Antibody Fv substitutions against ThiS

A glutamate on a helix of the target, held by an arginine, an asparagine and an isoleucine of the antibody, was the most distinctive residue of this site. The target was the thiamine biosynthesis protein ThiS from a Rhodospirillaceae bacterium, and the binder was an antibody Fv. All structures and binding outcomes here were computed, not measured.

Target sequence: MSSEKTILLRINGKAGEYVACDLLALVAEYGLDPTRRGLACALNDEVVPHEAWRQTPVKHGDKVEIVRPLAGG

Starting Fv: VH: QVQLVQSGAEVKKPGSSVKVSCKASGGTSDVIDIIWVRQAPGQGLEWMGRINLFIGIINYAQKFQGRVTITADKSTTTAYMELSSLRSEDTAVYYCARRRGDEYARVISDWGQGTLVTVSS VL: DIQMTQSPSTLSASVGDRVTITCRASQSIKDNLAWYQQKPGKAPKLLIYKASDLESGVPSRFSGSGSGTEFTLTISSLQPDDFATYYCQQYLLVRLTFGQGTKLEIK

In silico complex, binder last:
């Protein structure tokens, strides 16, 4: 059975509908490989370290920033 | 760059099931979703559902809920679509496809060659 | 779910003509609209995304416009290669939907 539940939130300033309960799932549903090195996320203006993504819930109205720092940086 | 290769055409009897495979190659680390779309002869495109290969989230079109099962093998970057209780109106070309990576734009950038499924009584 | 309605269903035109195809969404999709071209026996090909952004390799005679609920695809001067069926598609929601298609035929 597939899930019909979706949430509305913003990623990089763009509002959208997503099927995700945590930040790890959200990165994958955004269309990025969540295991890619160098990805950084902030939830509601607070940086979330990669190891905490799976344990970090997301909800309606959240603001998420997903960025790729430059290599070597 | 990414190539999606589907299993061959099938002829099925009403009431049976069909399982179509879709294997991605070339740049497969960028294949996040596999999407299934069908097209009956002379008809338009119908989205059937999709699977996210990394986290296993699956969504089905309401029309196909209960008859379609989408699965995947992430290790081979292969998705499968199984449609059960086939009827003559299920005669169609079944496409798999992928969206572009790197942003949440569910635009379909690469399509498989299509698999013709013919359901004849 | 969001219904997508294209018009016209069939359009006859000659090489060199300017043609416009319209697509209406049952609710606002902002700019989350794509256009595809499909020739007989072939998979669809992405032309335009984000309502107006041209996909790489697509000729500049194709353009898209619109936002919200009303969208257009324009071909400024038809070429023989452009006779095909065109589909719009919304991608605001997880459940994707296509318009019913517009067949562009040679007059």
């Amino acid at each position: 059975m597939s899930s019909e539940k979706t949430i509305l939130l913003r990623i990089n300033g763009k509002a959208g509908e997503y099927v995700a309960c945590d930040l790890l799932a959200l990165v994958a549903e955004y269309g990025l490989d969540p295991t890619r090195r160098g990805l950084a996320c902030a939830l509601n203006d607070e940086v979330v370290p990669h190891e905490a993504w799976r344990q970090t819930p997301v909800k309606h109205g959240d603001k998420v920033e997903i960025v790729r720092p430059l290599a070597g940086g | 760059q990414v190539q999606l290769v589907q299993s061959g055409a099938e002829v099925k009897k009403p009431g049976s099931s069909v399982k179509v495979s879709c294997k991605a190659s070339g740049g497969t680390s960028d294949v996040i979703d596999i999407i299934w779309v069908r097209q009956a002869p002379g008809q338009g495109l119908e989205w059937m559902g999709r699977i996210n290969l990394f986290i296993g989230i699956i969504n089905y079109a309401q029309k196909f809920q209960g008859r379609v099962t989408i699965t995947a093998d992430k290790s081979t970057t292969t998705a499968y679509m199984e449609l059960s209780s086939l009827r003559s109106e299920d005669t169609a070309v079944y496409y798999c496809a992928r969206r572009r990576g790197d942003e949440y734009a569910r635009v379909i950038s690469d399509w498989g060659q299509g698999t013709l499924v013919t359901v004849s009584s | 779910d969001i219904q997508m309605t294209q018009s016209p269903s069939t359009l006859s035109a000659s090489v060199g003509d300017r043609v416009t195809i319209t697509c209406r969404a049952s609710q606002s999709i902002k700019d989350n609209l794509a256009w595809y071209q499909q020739k007989p026996g072939k998979a669809p090909k992405l032309l335009i995304y984000k309502a107006s952004d041209l996909e790489s390799g697509v000729p500049s005679r194709f353009s898209g416009s619109g936002s919200g609920t009303e969208f257009t695809l324009t071909i400024s001067s038809l070429q023989p290669d452009d006779f095909a069926t065109y589909y719009c598609q919304q991608y605001l929601l997880v459940r994707l939907t296509f318009g019913q298609g517009t067949k562009l035929e040679i007059k």

Numbering runs sequentially along each chain rather than by an antibody scheme. Binder residues are marked heavy or light, and unmarked residues belong to the target. The glutamate, E29, formed a salt bridge with heavy R50, accepted a hydrogen bond from heavy N52 and lay against heavy I57. The light chain met a strand carrying K14 and E17. Each variant was made from the best design so far, called the template, which at first was the starting Fv.

Heavy I58T + heavy R99Q + light R95L was predicted to be very harmful. In the template, heavy R99 in CDR-H3 hydrogen-bonded to the backbone of A28 and E29, light R95 in CDR-L3 paired with E4, and heavy I58 in CDR-H2 grazed S2 and S3. Removing two interacting arginines may have been costly, but the variant had no reliable pose in which to check this.

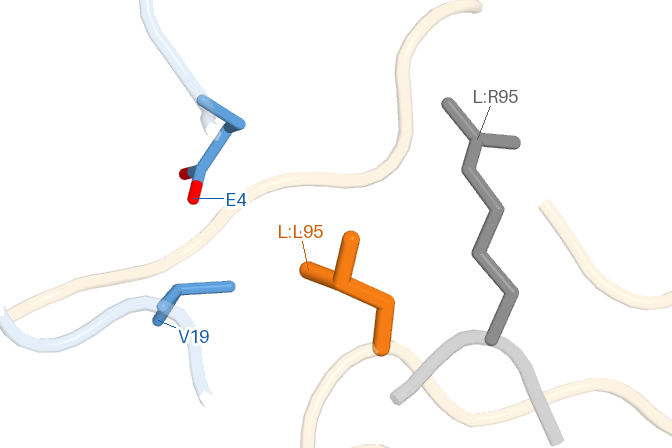
Light R95L near target E4 and V19, with the old side chain gray, the new one orange and target residues blue. These views use one predicted model apiece and draw its polar contacts as dashes; the text follows the consensus of the predictions, so the two can differ.

Heavy D30N + heavy R50L + heavy R99Y ranked far worse. Heavy D30 in CDR-H1 had only brushed R36, whereas both arginines had held E29, one by its side chain and one by its backbone. Leucine cannot form a salt bridge, so the glutamate probably lost its charged partner, although the new contacts could not be established.

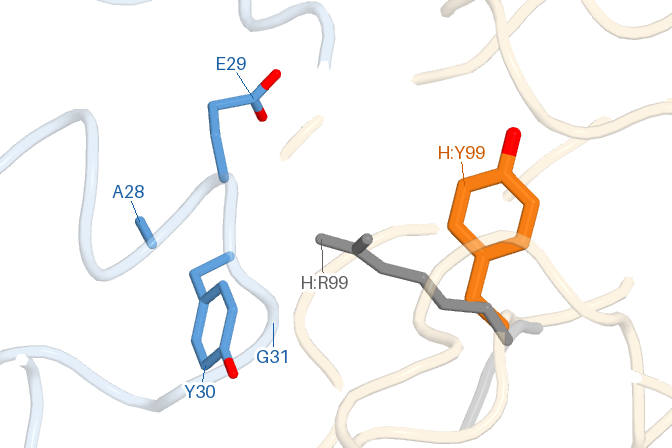
Heavy R99Y overlaid on the template's pose, with target A28, E29, Y30 and G31.

A large predicted loss followed heavy I58P + heavy Y104L + light D31T + light L92M. Heavy Y104 had made no steady contact, and the other three had been marginal, with light D31 near K14 and light L92 near E17. Those contacts did not explain why the Fv could no longer be placed with confidence. Proline might have distorted the CDR-H2 backbone.

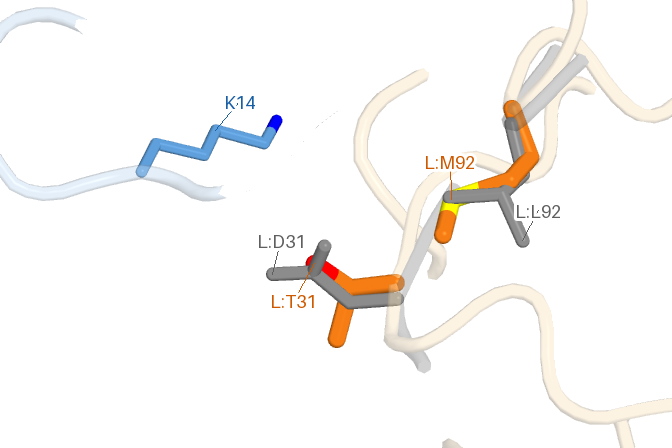
Light L92M and light D31T overlaid on the template's pose, with target K14.

Heavy S29T + heavy Y104W + light D31T + light L93I was less likely to bind, by the model. The new CDR-H3 tryptophan rested on G16 and Y18, and heavy E103 reached Y30, but the pose shifted. Light residue 93 moved from E17 to T6, heavy I32 left L32 and D33, and light R95 lost its salt bridge to E4. Neither threonine held a contact. The added packing apparently did not repay what was lost.

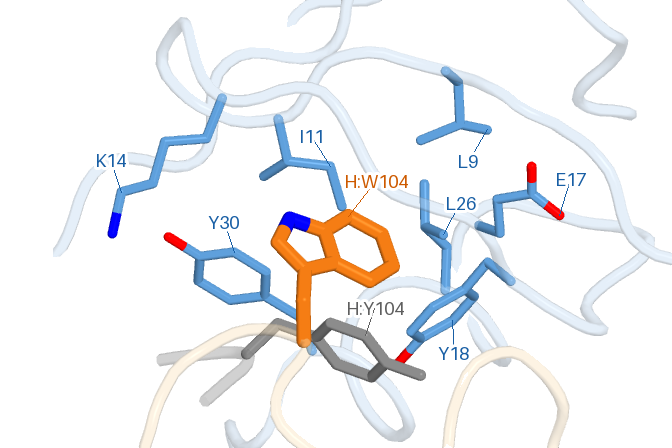
Heavy Y104W among target L9, I11, K14, E17, Y18, L26 and Y30.

With heavy I57F + light N32D + light L92E, the design ranked far worse and had no dependable pose. Heavy I57 had fitted against V19 and E29, where a phenyl ring may have been too bulky. Light N32 had hydrogen-bonded to K14, and light L92 had bordered E17, which could have repelled an incoming glutamate.

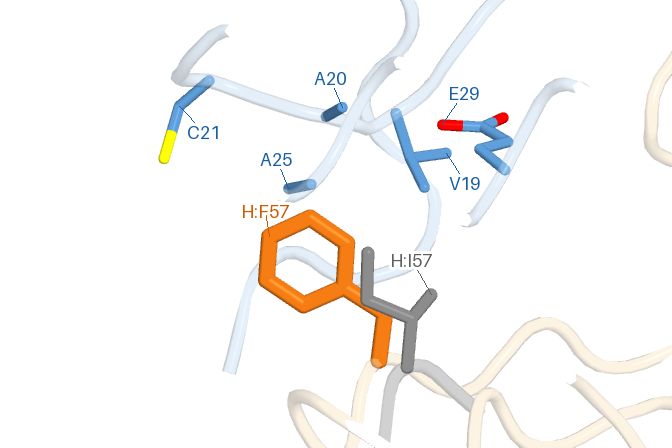
Heavy I57F beside target V19, A20, C21, A25 and E29.

Heavy R50N + heavy I58Y + heavy G101T + light L92R was predicted to be strongly harmful. Only heavy R50 had made a substantial contact, its salt bridge to E29, while the others had skimmed the target. A short, neutral asparagine could not replace that charge. This was a plausible cause, but the placement was uncertain and no substitution was tested alone.

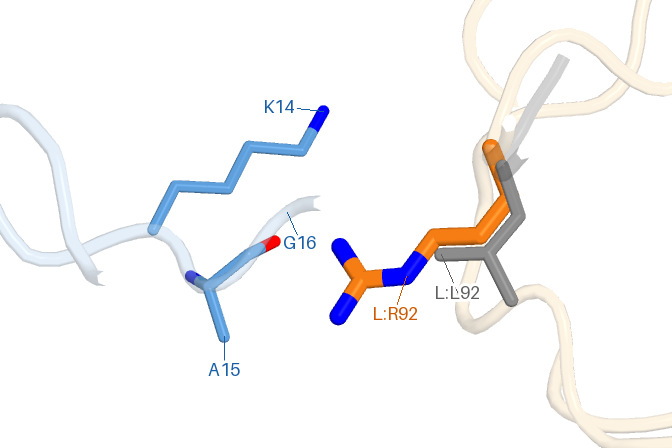
Light L92R overlaid on the template's pose, with target K14, A15 and G16.

Heavy I32M + heavy N52K + light D31Q made binding much less likely, by the model. Heavy I32 in CDR-H1 had nestled against A28, G31, L32 and D33, heavy N52 had hydrogen-bonded to E29 and the A28 backbone, and light D31 had hardly reached K14. No trustworthy pose emerged. Lysine complements glutamate in charge, but may have been too long to reproduce the asparagine's bonds.

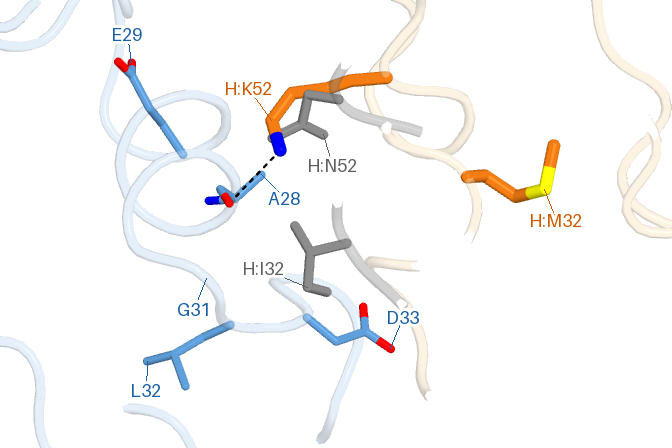
Heavy N52K and heavy I32M with target A28, E29, G31, L32 and D33.

Heavy I55Y + heavy N59A + heavy Y104R + light R95T gave a large predicted loss. Heavy I55 had covered A25, A28 and E29 on the helix, heavy N59 had bonded to the S3 backbone, and light R95 had paired with E4. With the new arrangement unresolved, crowding by tyrosine could not be separated from the removal of polar partners or the added CDR-H3 charge.

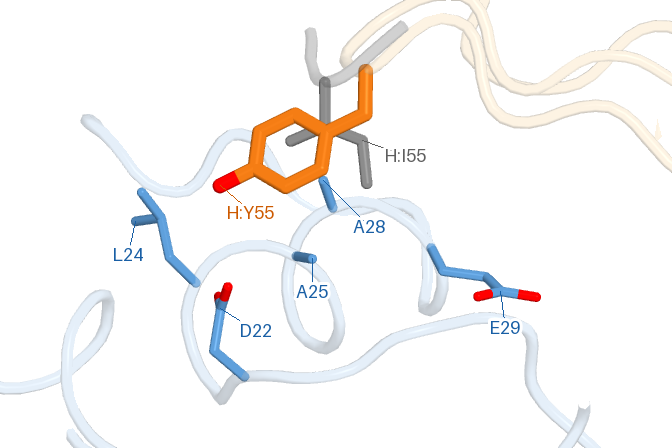
Heavy I55Y beside target D22, L24, A25, A28 and E29.

Heavy V31I + light K30Y + light N32S ranked better and became the template. In CDR-L1, light K30 had only grazed A15, whereas the tyrosine packed against it, and light S32 kept the hydrogen bond to K14. Light L92 gained packing on A15 and a backbone-to-backbone hydrogen bond with E17, and heavy R106 settled against Y18. Heavy residue 31 had no steady contact in either form. Removing a positive charge near K14 and adding a flat ring may have seated the light chain more closely on the strand.

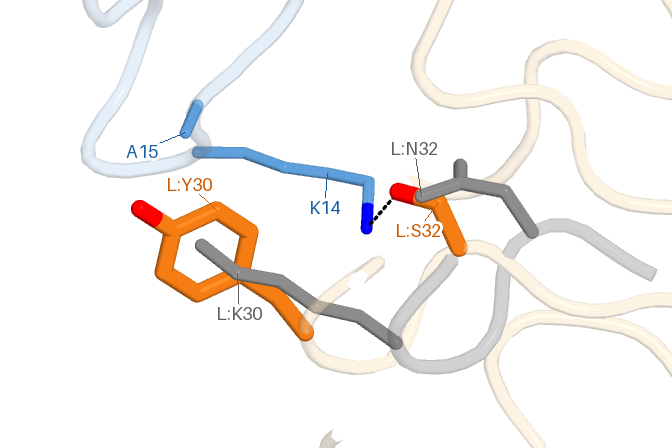
Light N32S and light K30Y with target K14 and A15.

Heavy R99L + heavy D102Q + heavy E103I + light V94Y was predicted to be very harmful. In this template, heavy R99 had no steady contact and heavy D102 only faint ones, but the heavy E103 backbone bonded to Y30. Light V94 made a backbone hydrogen bond to E17 and fitted against E17, Y18 and V19. Tyrosine may have overfilled that space, though there was no reliable pose to show it.

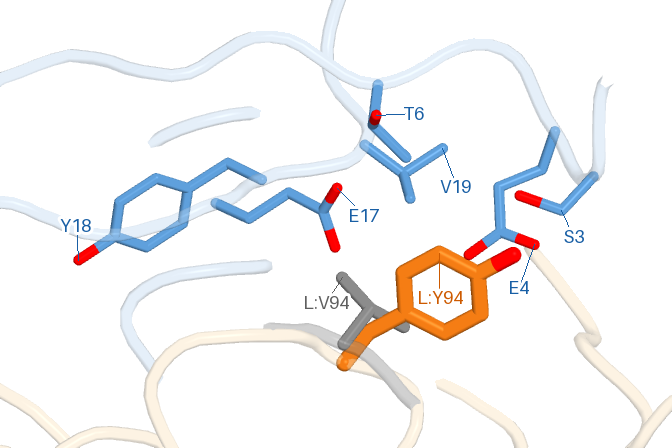
Light V94Y overlaid on the template's pose, with target S3, E4, T6, E17, Y18 and V19.

Heavy F54L + heavy N59S + light L93R brought a predicted gain and was carried forward. Light R93 kept the leucine's packing on E17 and added a salt bridge to it, as arginine's long stem and charged tip allow. In CDR-H2, heavy F54 had touched A28, P34 and T35, while the leucine lay on D33, and heavy residue 59 stayed peripheral. The new charge pair may have outweighed two apparent costs: heavy I55 lost contact with E29, and acidic heavy D33 came close to that same glutamate.

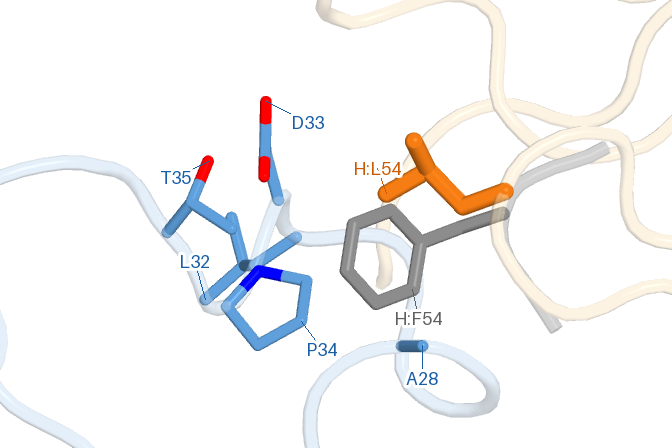
Heavy F54L with target A28, L32, D33, P34 and T35.

Heavy N52D + heavy E103D + heavy R106K + light D31P ranked far worse, with no credible placement. Heavy E103 had scarcely met Y30, but heavy R106 had bonded to the E17 backbone and lain on Y18, and light D31 by now formed a salt bridge with K14, which proline could not. Aspartate at heavy 52 also replaced a hydrogen-bond donor with a negative charge, probably a poor match for E29.

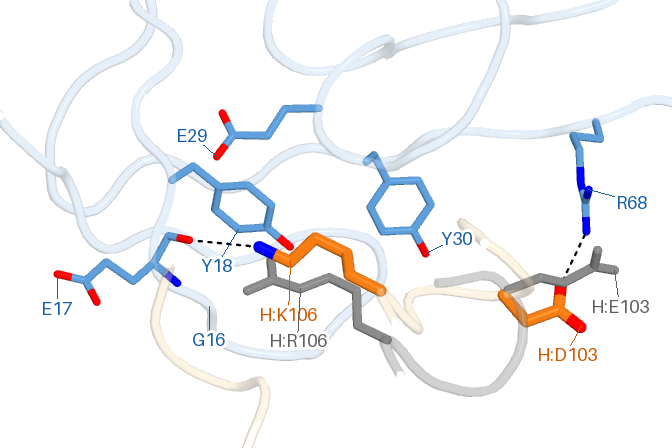
Heavy R106K and heavy E103D with target G16, E17, Y18, E29, Y30 and R68.

Heavy Y104G + heavy A105E + light S52D + light E55Q was more likely to bind, by the model, and became the template. None of the old residues had held a steady contact. In CDR-H3, the heavy G104 backbone now hydrogen-bonded to Y30, and heavy E105 lay against K14 and formed a salt bridge with it. Glycine's flexibility may have let the loop reach both. Heavy I32 gained Y30 and heavy D33 no longer sat close to E29, although heavy R99 lost a bond to the E29 backbone. The two CDR-L2 substitutions stayed out of steady contact.

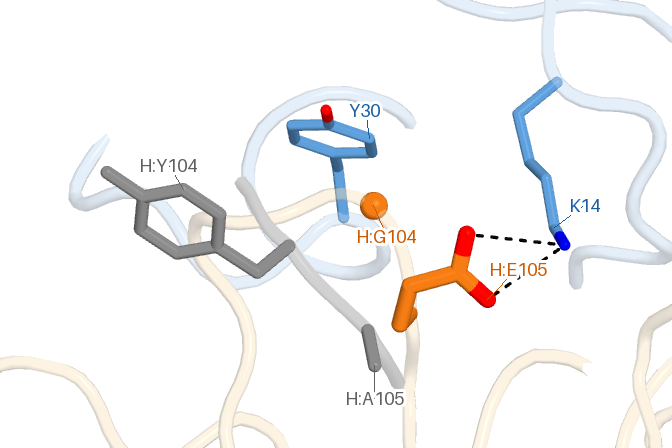
Heavy A105E and heavy Y104G with target K14 and Y30.

For heavy R50F + heavy N52D + heavy R106P, the predicted loss was large and the pose uncertain. The variant replaced both polar partners of E29, along with the arginine that had held E17 and Y18. Grip on the helix and the strand probably suffered together, and proline may also have reshaped CDR-H3.

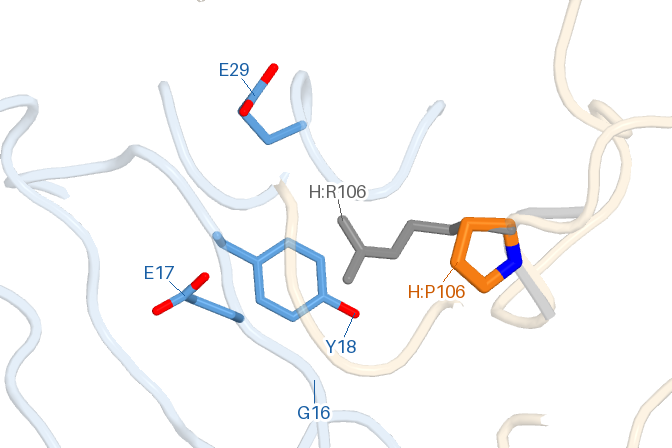
Heavy R106P overlaid on the template's pose, with target G16, E17, Y18 and E29.

Heavy I58V + heavy G101S + heavy D102L + light L92I was predicted to be harmless, ranking about the same, and was not kept. The three heavy positions made little or no contact before or after. Light I92 retained the backbone bond to E17 but not the packing on A15. Heavy I32 and heavy G104 let go of Y30, and light R93 lost its salt bridge. A new salt bridge from heavy D30 to R68 and a backbone bond from heavy I31 to G31 may have compensated.

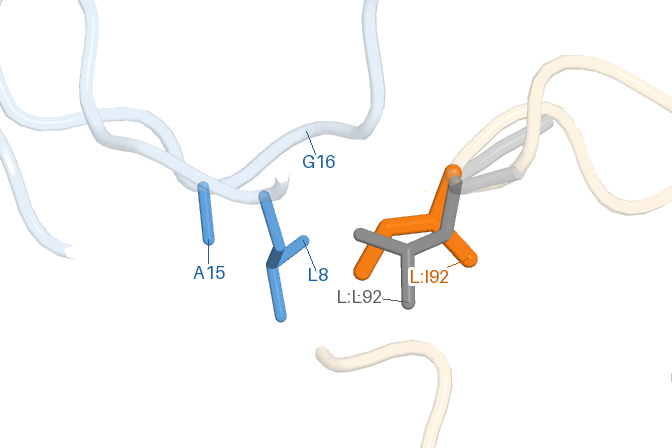
Light L92I beside target L8, A15 and G16.

The best design carried heavy V31I + F54L + N59S + Y104G + A105E and light K30Y + N32S + S52D + E55Q + L93R. It ranked far better than the starting Fv, and its interface was predicted with confidence.

Final Fv: VH: QVQLVQSGAEVKKPGSSVKVSCKASGGTSDIIDIIWVRQAPGQGLEWMGRINLLIGIISYAQKFQGRVTITADKSTTTAYMELSSLRSEDTAVYYCARRRGDEGERVISDWGQGTLVTVSS VL: DIQMTQSPSTLSASVGDRVTITCRASQSIYDSLAWYQQKPGKAPKLLIYKADDLQSGVPSRFSGSGSGTEFTLTISSLQPDDFATYYCQQYLRVRLTFGQGTKLEIK

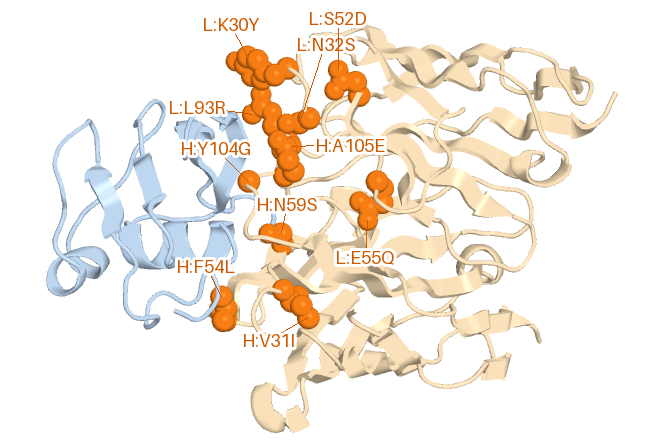
The final complex, with the target pale blue, the binder pale orange and side chains that differ from the start as orange spheres.

The predictions favored a binder that held both the helix and the strand, although substitutions always came in groups, so individual preferences were inferred. At the helix, this meant arginine at heavy 50 and a neutral hydrogen-bond donor at heavy 52 for E29, aliphatic side chains at heavy 32, 54, 55 and 57, and glycine at heavy 104 beside Y30. At the strand, it meant acids at heavy 105 and light 31 and a small polar residue at light 32 for K14, tyrosine at light 30 over A15, and arginines at light 93 and heavy 106 for E17 and Y18. Light 92 and 94 suited aliphatic residues whose backbones bonded to E17. The predictions disfavored variants that removed the polar partners of E29, put acids at heavy 52 or light 92, placed aromatic rings at heavy 55, heavy 57 or light 94, or introduced proline into the binding loops.